# Mutating a nanobody against CheW

The target is the purine-binding chemotaxis protein CheW from a Gemmatimonadota bacterium.

Target sequence: MDDKRESMEKTLEEREELELGVEFEEESIQFVIVTLAEQWCAFYGSAVTSIATVETITPIPGTPDYLLGVMYYQGRVESVLDIKSILGIRDSAITGKSRVAITLSGEVQSGILVDTVEDVVDLPERKIFAPLHTMEQAKKEFVTGEIEYRERNVVILDLAKIFERVLKQEDRGA

Starting nanobody, numbered sequentially along the chain: QVQLVESGGGLVQPGRSLRLSCAASGYTFGSLLMAWYRQAPGKQRELVASIFSNGSTNYADSVKGRFTISRDNGKNTVYLQMNSLKPEDTAVYYCNVLFLDYWGQGTQVTVSS

The predicted pose of the binder on its target:
């Protein structure tokens, strides 16, 4: 009830702004479209600070498999995560198309290994849908929504939840 | 809130020693890797030394044999023992921990006669 009323009021405000000669701006949300094996995923563009080529990754002994190690990037040691196992996605090889998306959520920064970076798109909020009800419960924990890209279903990753999982695993140490 | 507090810097003559320390308080994620960086005026920040949770270390070539990084297990505290200091070691020294998107104020080290 309140959502429909708020949506109508927003539409009326937009039309009124056009009538007054005010330039209308539809709110758009930027997404970075990537692949993890066969899965099409997206990060919110606001969470991606840069896209790096895969440099030499130095393993950290005794860490979970999703932490590939560290690489040197722009004057700092950056972690590199392979989140496929966290999302229940099959393994895939690093290739010349692979990239590391340097991502930020809250105070946490980390690189996430992706198999490709396909595009950067801007979409209005109305094009963001709830995750499919048939999606596996484990994967739903790490997905905030879905979008369409070139007739493909793309899952939007929840970096806050992914990083929470990663950091909880480190607390089990000694 | 995570806080990084670097200390132990100062003005010293060439050939002398300094010991830096850094405490990370309020830290809610792992300390798999702790590191010291430095930034001289007009230059980019560079990695000086790093130490993994298992004690393994790595050093920049310019400081090998002179600097020693160490850590206090489980307390998110890292140290840098700097021996045989040279004028080119003059910089602001920063600590950092893996996963943290934050830099402290650093501690100034000046090596001058």
């Amino acid at each position: 009830m309140d959502d429909k009323r708020e949506s109508m009021e927003k539409t009326l405000e937009e039309r009124e702004e056009l009538e007054l000669g005010v330039e209308f701006e539809e709110e758009s949300i930027q997404f970075v479209i990537v692949t993890l094996a066969e899965q099409w995923c997206a990060f919110y563009g606001s969470a991606v600070t840069s896209i790096a080529t895969v440099e030499t990754i130095t393993p950290i002994p005794g860490t979970p498999d999703y932490l590939l190690g560290v690489m040197y990037y722009q004057g700092r040691v950056e972690s590199v995560l392979d989140i496929k196992s966290i999302l229940g996605i099959r393994d895939s090889a690093i290739t010349g198309k692979s990239r590391v998306a340097i991502t930020l959520s809250g105070e946490v920064q980390s690189g996430i290994l992706v198999d490709t970076v396909e595009d950067v798109v801007d979409l209005p909020e109305r094009k963001i849908f709830a995750p499919l009800h048939t999606m596996e419960q484990a994967k739903k924990e790490f997905v905030t929504g879905e979008i369409e890209y070139r007739e493909r279903n793309v899952v939007i990753l929840d970096l806050a939840k992914i990083f929470e999982r990663v950091l909880k695993q480190e607390d089990r140490g000694a | 809130q995570v806080q990084l507090v670097e200390s132990g810097g100062g003005l010293v003559q060439p050939g002398r020693s300094l010991r830096l320390s850094c405490a990370a308080s309020g830290y809610t994620f792992g300390s798999l890797l702790m590191a010291w960086y430095r930034q001289a005026p007009g230059k980019q920040r560079e990695l000086v030394a790093s130490i993994f949770s298992n004690g393994s270390t790595n050093y920049a070539d310019s400081v090998k044999g002179r600097f020693t990084i160490s850590r206090d297990n489980g307390k998110n505290t890292v140290y840098l023992q700097m021996n045989s200091l040279k004028p080119e070691d003059t910089a602001v020294y920063y600590c950092n921990v893996l996963f943290l998107d934050y830099w402290g104020q650093g501690t100034q080290v000046t090596v001058s006669s």

All structures and effects described here came from computational prediction, and none was measured.

## 1. Tyrosine in place of Leu98

Once tyrosine replaced the binder's Leu98, the nanobody was predicted to bind far more loosely. In the baseline, which was the starting design, this CDR3 leucine lay against the target's strand residues Val70 and Ser79. The variant could not be placed reliably, but a rigid, hydroxyl-tipped ring may suit that spot poorly.

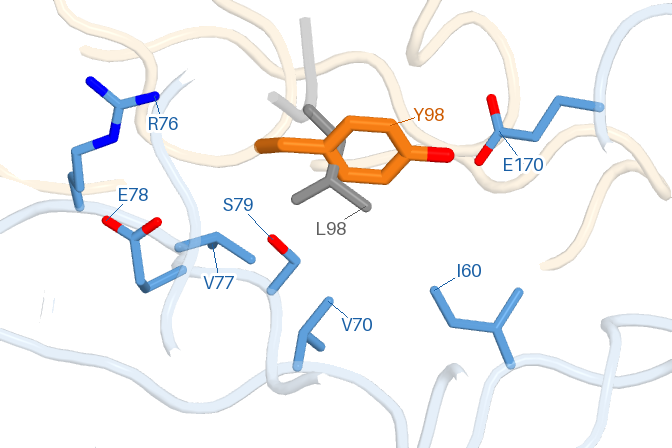
Tyrosine in place of Leu98, overlaid on the earlier pose near Val70 and Ser79, with the old side chain gray, the new one orange and target residues blue. Only one of the repeated predictions is pictured each time, with dashes for its possible hydrogen bonds; some don't hold up in repeat predictions, and the text doesn't count them.

## 2. Arginine in place of Leu33, serine in place of Leu100

With arginine at binder position 33 and serine at 100, predicted affinity fell sharply. Leu33 in CDR1 had covered the target's Val70 and Val77, while the backbone of Leu100 in CDR3 hydrogen-bonded to its Arg76. No dependable pose emerged. Putting a charge against valines is a plausible cause, though neither mutation was tested alone.

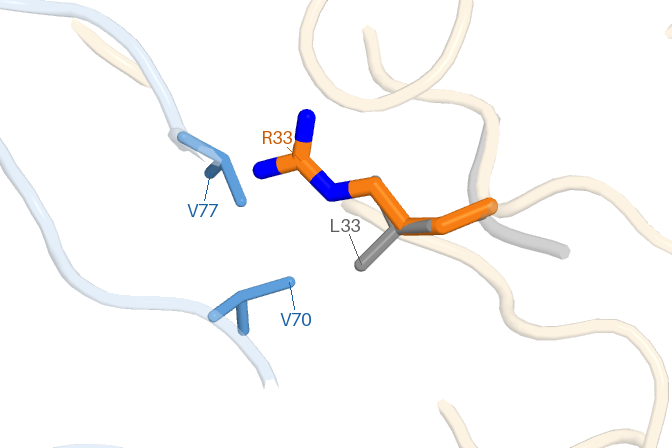
Arginine in place of Leu33, overlaid on the earlier pose beside the target's Val70 and Val77.

## 3. Serine in place of Thr28

The variant with serine in place of Thr28 was modelled to bind about as tightly as the baseline, and was not kept. Either residue at this CDR1 position only grazed the target's Asp171, so threonine's methyl group apparently contributed little.

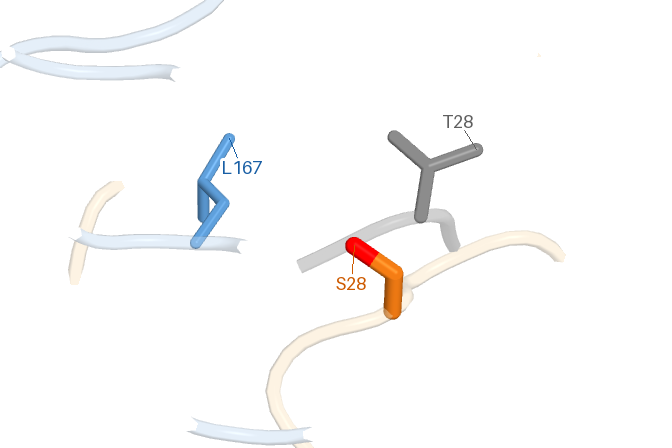
Serine in place of Thr28, shown with the target's Leu167.

## 4. Arginine in place of Gly30, histidine in place of Phe52

With arginine at binder position 30 and histidine at 52, predicted engagement faded badly. The backbone of Gly30 in CDR1 had hydrogen-bonded to the target's Glu170, and Phe52 in CDR2 had rested on its loop residue Ile60. The variant's placement was uncertain. Arginine might crowd the loop, or the more polar histidine might be a poor partner for isoleucine, and the two effects could not be separated.

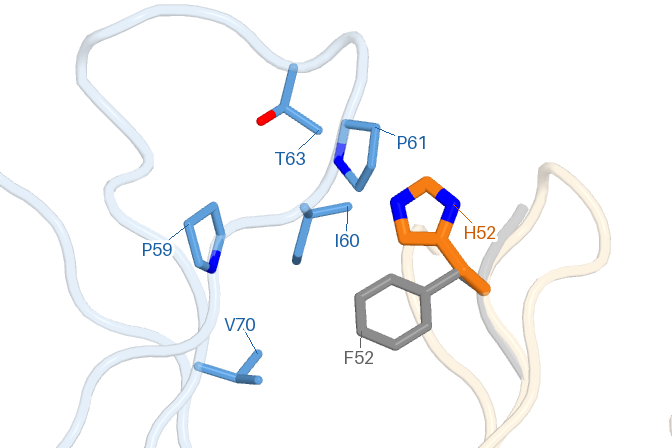
Histidine in place of Phe52, overlaid on the earlier pose near the target's Ile60, Pro61 and Thr63.

## 5. Tyrosine in place of Asn54

Judged against the baseline, tyrosine in place of Asn54 improved predicted binding, and this variant became the new baseline. The CDR2 asparagine had only brushed the target's Pro61, whereas tyrosine settled against it. Aromatic rings often pair well with proline, although seeing the contact did not establish that it caused the gain.

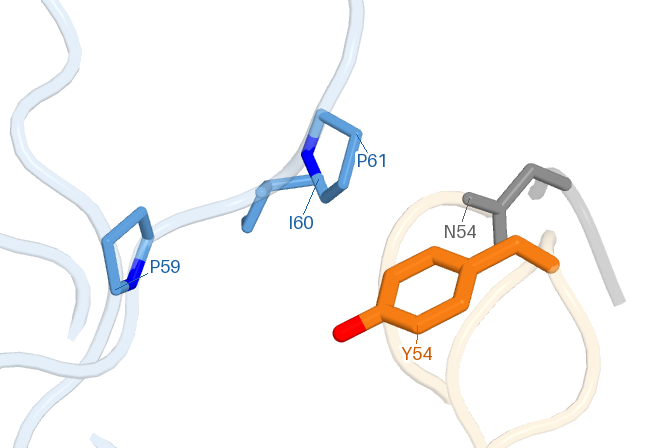
Tyrosine in place of Asn54, beside the target's Pro59, Ile60 and Pro61.

## 6. Alanine in place of Asp101

Once alanine replaced the binder's Asp101, the model indicated tighter binding, and the mutation was carried forward with Tyr54. The CDR3 aspartate had leaned on the target's Leu104 and Gln109, with a main-chain hydrogen bond to Glu107. Alanine kept that bond, left Leu104 and nestled against Glu107, Val108 and Gln109. The binder's framework Tyr37 also reached the target's Gly75. A small, uncharged side chain probably let the backbone sit more snugly along this stretch.

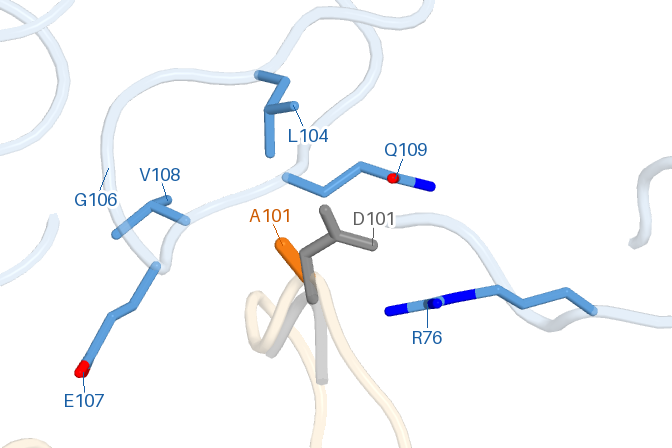
Alanine in place of Asp101, with the target's Leu104, Glu107, Val108 and Gln109.

## 7. Tyrosine in place of Phe29

When the binder carried tyrosine in place of Phe29, its predicted affinity held roughly steady, and the baseline stayed. The CDR1 phenylalanine had touched the target's Val108 and helix residue Leu167. Tyrosine retained only Leu167, and the binder's Tyr37 left Gly75, which suggests that neither lost contact was critical.

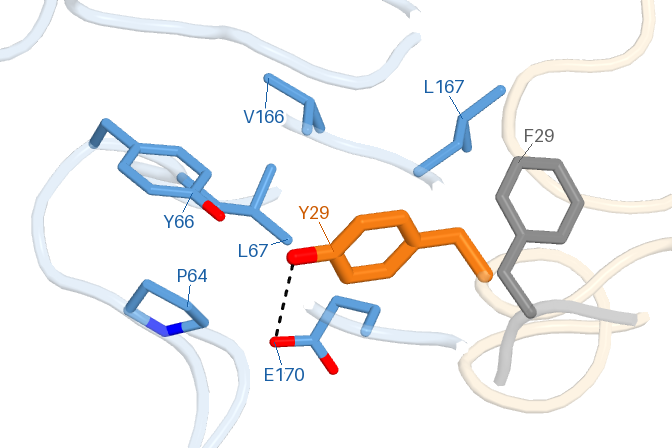
Tyrosine in place of Phe29, with the old binder overlaid on the new pose near the target's Val166, Leu167 and Glu170.

## 8. Valine in place of Phe29

The variant with valine in place of Phe29 was expected to bind about as well as the baseline, and was set aside. Valine stayed on the target's Leu167 and exchanged Val108 for Glu170. A modest nonpolar side chain therefore seemed to serve as well as a ring here.

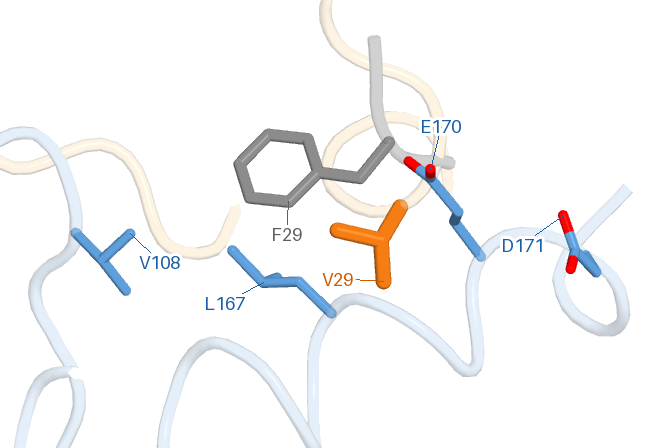
Valine in place of Phe29, near the target's Val108, Leu167 and Glu170.

## 9. Arginine in place of Ala101

With arginine in place of Ala101, modelled engagement weakened greatly. The main-chain bond to the target's Glu107 survived, but arginine lay against Leu104 and Gln109, much as aspartate had, and lost alanine's close fit to Glu107 and Val108.

The pose also shifted. The binder's Leu32 left Thr63, Leu33 moved from Val77 to Ile60, Tyr37 traded Gly75 for Val77, and Phe52 met Thr63. Accommodating the long side chain seems to have disturbed the wider interface.

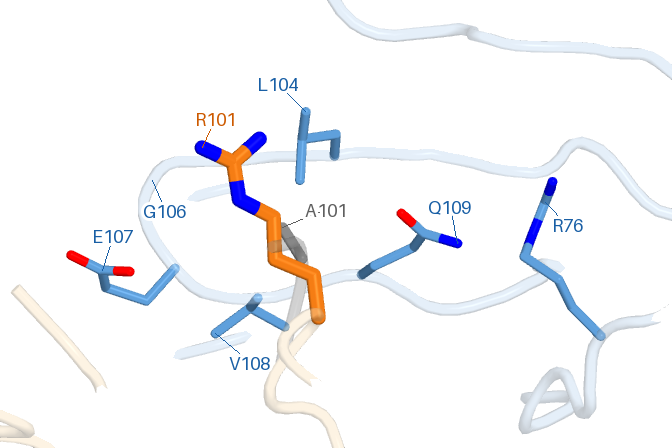
Arginine in place of Ala101, with the target's Leu104, Glu107 and Gln109.

## 10. Phenylalanine in place of both Leu98 and Leu100

Compared with the baseline, phenylalanine at binder positions 98 and 100 severely diminished predicted binding. With no trustworthy pose, neither the packing of residue 98 against the target's Val70 and Ser79 nor the backbone bond from residue 100 to Arg76 could be assessed. The result echoed tyrosine at 98, but the second ring may have contributed.

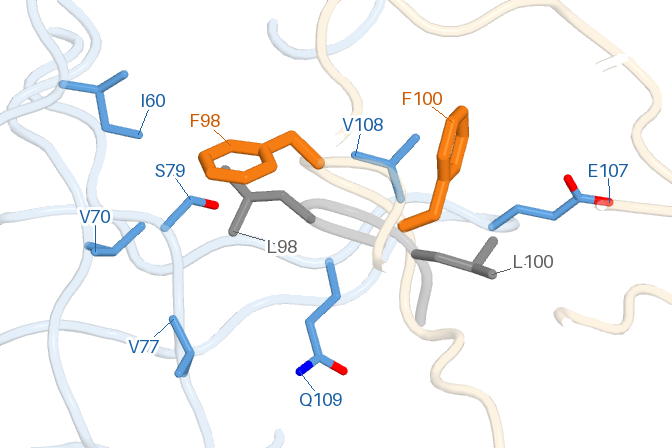
Phenylalanine in place of Leu98 and Leu100, with the target's Val70, Val77, Ser79 and Glu107 to Gln109.

## 11. Aspartate in place of Tyr54

Once aspartate replaced the binder's Tyr54, it was predicted to bind much as before, and tyrosine was retained. Aspartate gave up the target's Pro61 and found no lasting partner. Since this cost so little, the proline contact alone does not explain why tyrosine had improved on asparagine.

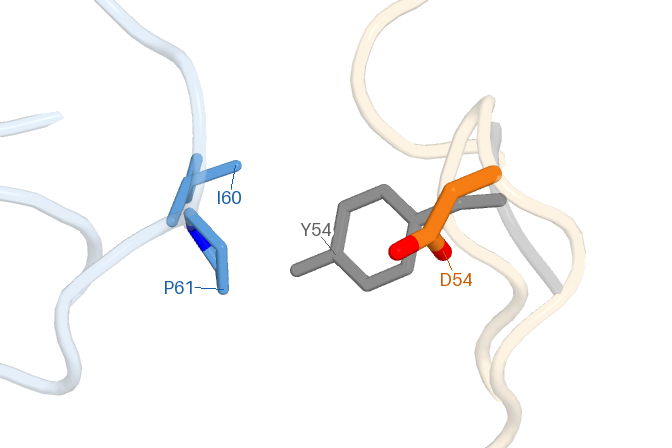
Aspartate in place of Tyr54, near the target's Ile60 and Pro61.

## 12. Lysine in place of Ala101

With lysine in place of Ala101, the binder's computed affinity dropped steeply. Lysine kept the main-chain bond to the target's Glu107, lay against that residue and Leu104, and added a hydrogen bond to the backbone of Gly106, but it lost Val108 and Gln109. The binder's Tyr37 gained Val77, while Leu32, Leu33 and Tyr54 came away from Thr63, Val77 and Pro61, respectively.

Both basic residues had thus done worse than alanine despite the nearby glutamate, so small size appeared to matter more than complementary charge.

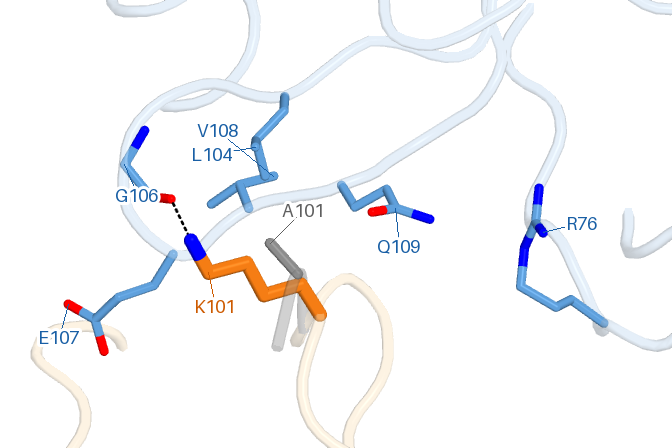
Lysine in place of Ala101, with the target's Leu104, Gly106 and Glu107.

## 13. Tyrosine in place of Phe52, threonine in place of Phe99

The variant with tyrosine at binder position 52 and threonine at 99 was predicted to bind far less tightly than the baseline. Phe99 in CDR3 had occupied a largely hydrophobic site formed by the target's Ser79, Leu81, Val108, Ser110, Val166 and Leu167, with a main-chain bond to Gln109. The model found no convincing pose. Threonine is probably too small and polar to fill that site, although the hydroxyl added to Phe52, which had rested on Ile60, could share responsibility.

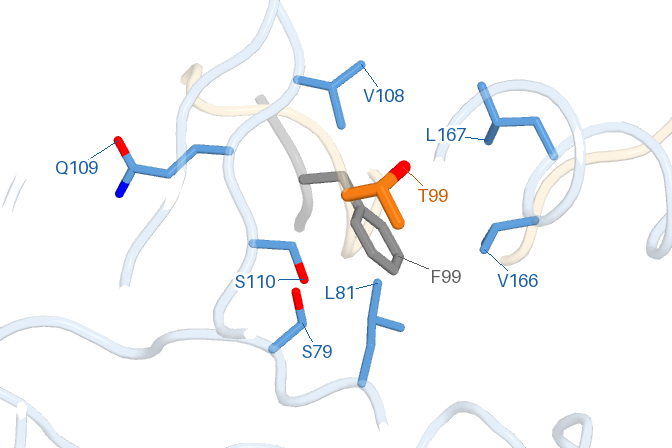
Threonine in place of Phe99, among the target's Leu81, Val108, Val166 and Leu167.

## 14. Glutamine in place of Leu98

With glutamine in place of Leu98, predicted engagement fell away markedly. Glutamine hydrogen-bonded to the target's Ser79 but gave up leucine's packing against that residue and Val70. The binder's Tyr37, Leu47 and Tyr54 also lost Gly75, Tyr72 and Pro61, respectively. A polar bond was apparently a poor exchange for a well-fitted aliphatic side chain.

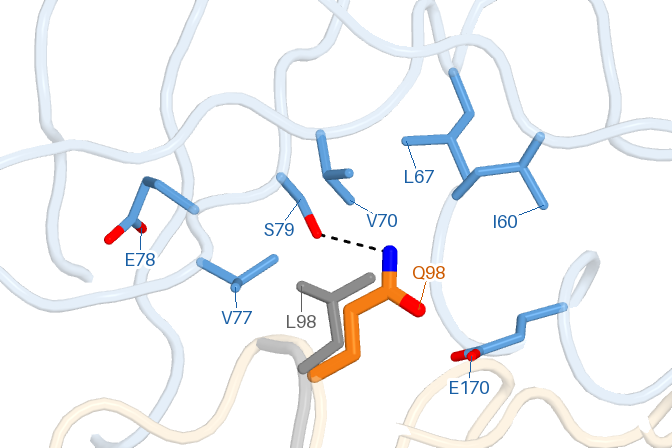
Glutamine in place of Leu98, beside the target's Val70 and Ser79.

## 15. Alanine in place of Gly30

Set against the baseline, alanine in place of Gly30 made no clear difference to modelled binding and was not adopted. By this stage the CDR1 glycine only skimmed the target's Glu170 and Asp171, and alanine made no persistent contact. The position seemed peripheral enough to tolerate a methyl group.

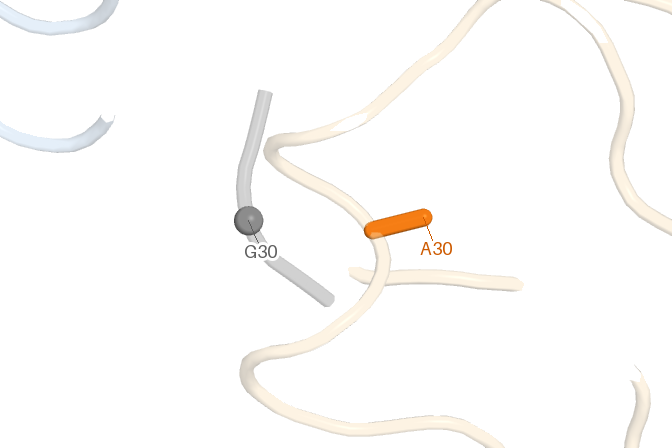
Alanine in place of Gly30, with the old binder overlaid on the new pose and no target residue near enough to draw.

## 16. Tyrosine in place of Asn96

Once tyrosine replaced the binder's Asn96, predicted binding became much looser. The CDR3 asparagine had hydrogen-bonded to the target's Arg76. Tyrosine instead pressed against Arg76 and Val77 and bonded to the Val77 backbone, while the binder's Tyr37 lost Gly75. The contacts do not readily explain so large a drop, though the ring may have crowded Tyr37, which used the same target residues.

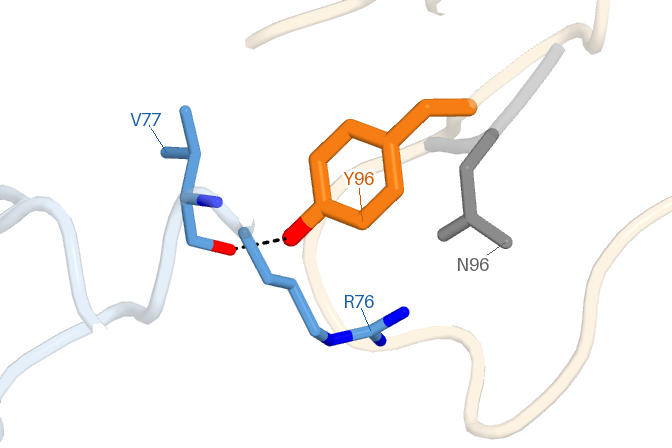
Tyrosine in place of Asn96, with the target's Arg76 and Val77.

## 17. Tryptophan in place of Phe29, asparagine in place of Leu98

When the binder carried tryptophan at 29 and asparagine at 98, its expected affinity fell a long way. Tryptophan preserved phenylalanine's contacts with the target's Val108 and Leu167. Asparagine lost Val70 and only brushed Ser79 and Glu170, and the bond from the binder's Asn96 to Arg76 disappeared. The glutamine variant makes position 98 the likelier cause, but this pair did not isolate it.

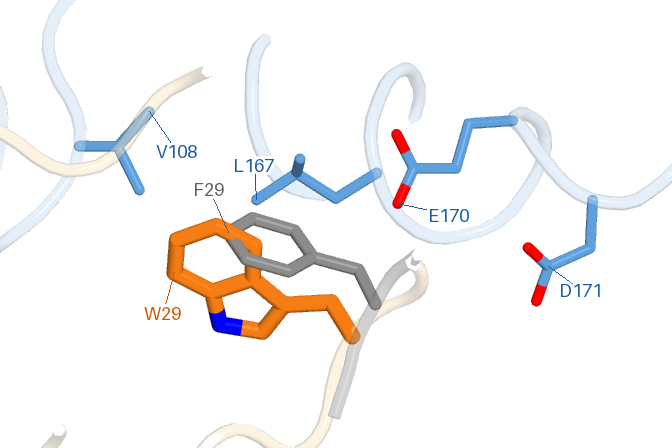
Tryptophan in place of Phe29, near the target's Val108 and Leu167.

## 18. Tyrosine in place of Phe29, leucine in place of Ser50

The variant with tyrosine at binder position 29 and leucine at 50 was predicted to bind more tightly than the baseline, and both mutations were kept. As before, Tyr29 held the target's Leu167 but not Val108, and the binder's Tyr37 left Gly75. Ser50 in CDR2 had lacked a stable partner, whereas leucine just reached the target's Val77.

Tyr29 alone had been neutral on the same baseline, which points to Leu50, by itself or in combination. It may extend the nonpolar surface around Val77, though so light a contact explains little.

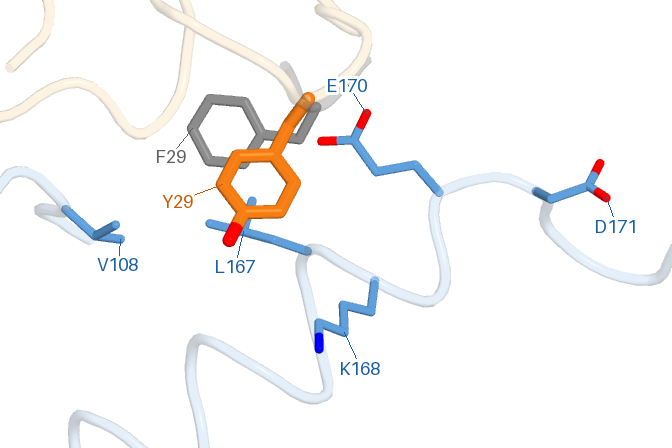
Tyrosine in place of Phe29, with the target's Val108, Leu167 and Glu170.

## The resulting design

The best design combined Tyr29, Leu50, Tyr54 and Ala101. It had a confidently modelled interface and was predicted to bind far better than the starting nanobody.

Final sequence: QVQLVESGGGLVQPGRSLRLSCAASGYTYGSLLMAWYRQAPGKQRELVALIFSYGSTNYADSVKGRFTISRDNGKNTVYLQMNSLKPEDTAVYYCNVLFLAYWGQGTQVTVSS

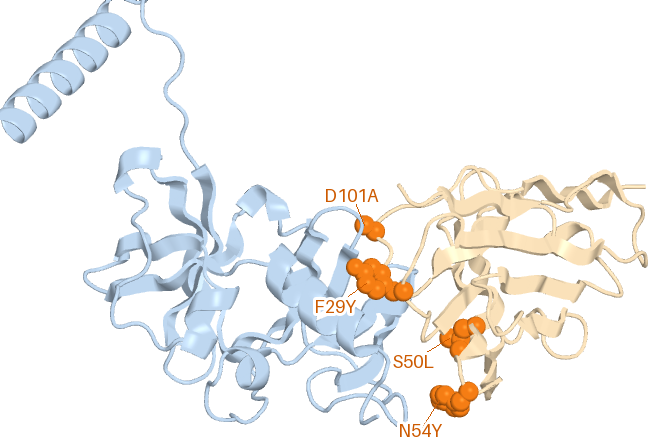
The final complex, with the target pale blue, the binder pale orange and the side chains that differ from the start as orange spheres.

## What this target wants from a binder

The predictions favored a CDR3 that combined hydrophobic packing with backbone hydrogen bonds. The binder's Phe99 sat between the target's strands and helix, and residues 99 to 101 bonded through their backbones to Gln109, Arg76 and Glu107. Position 98 favored leucine against Val70 and Ser79, as every aromatic or polar replacement, alone or paired, fared much worse. Position 101 favored small, neutral alanine.

Around that core, the models favored nonpolar and aromatic surfaces. The binder's Leu33 and Leu47, and more lightly Leu50, met the target's Val77, Tyr37 and Trp103 lay against Arg76, and Phe52 covered Ile60. Support for keeping Leu33, Phe52 and Phe99 came only from contacts and paired mutations. Binder positions 28, 29 and 30 tolerated the single mutations tried, and at 54 tyrosine improved on asparagine while aspartate did about as well as tyrosine.

The predictions argued against long basic side chains at binder position 101, tyrosine at 96, and giving up the leucine at 98 for a hydrogen bond.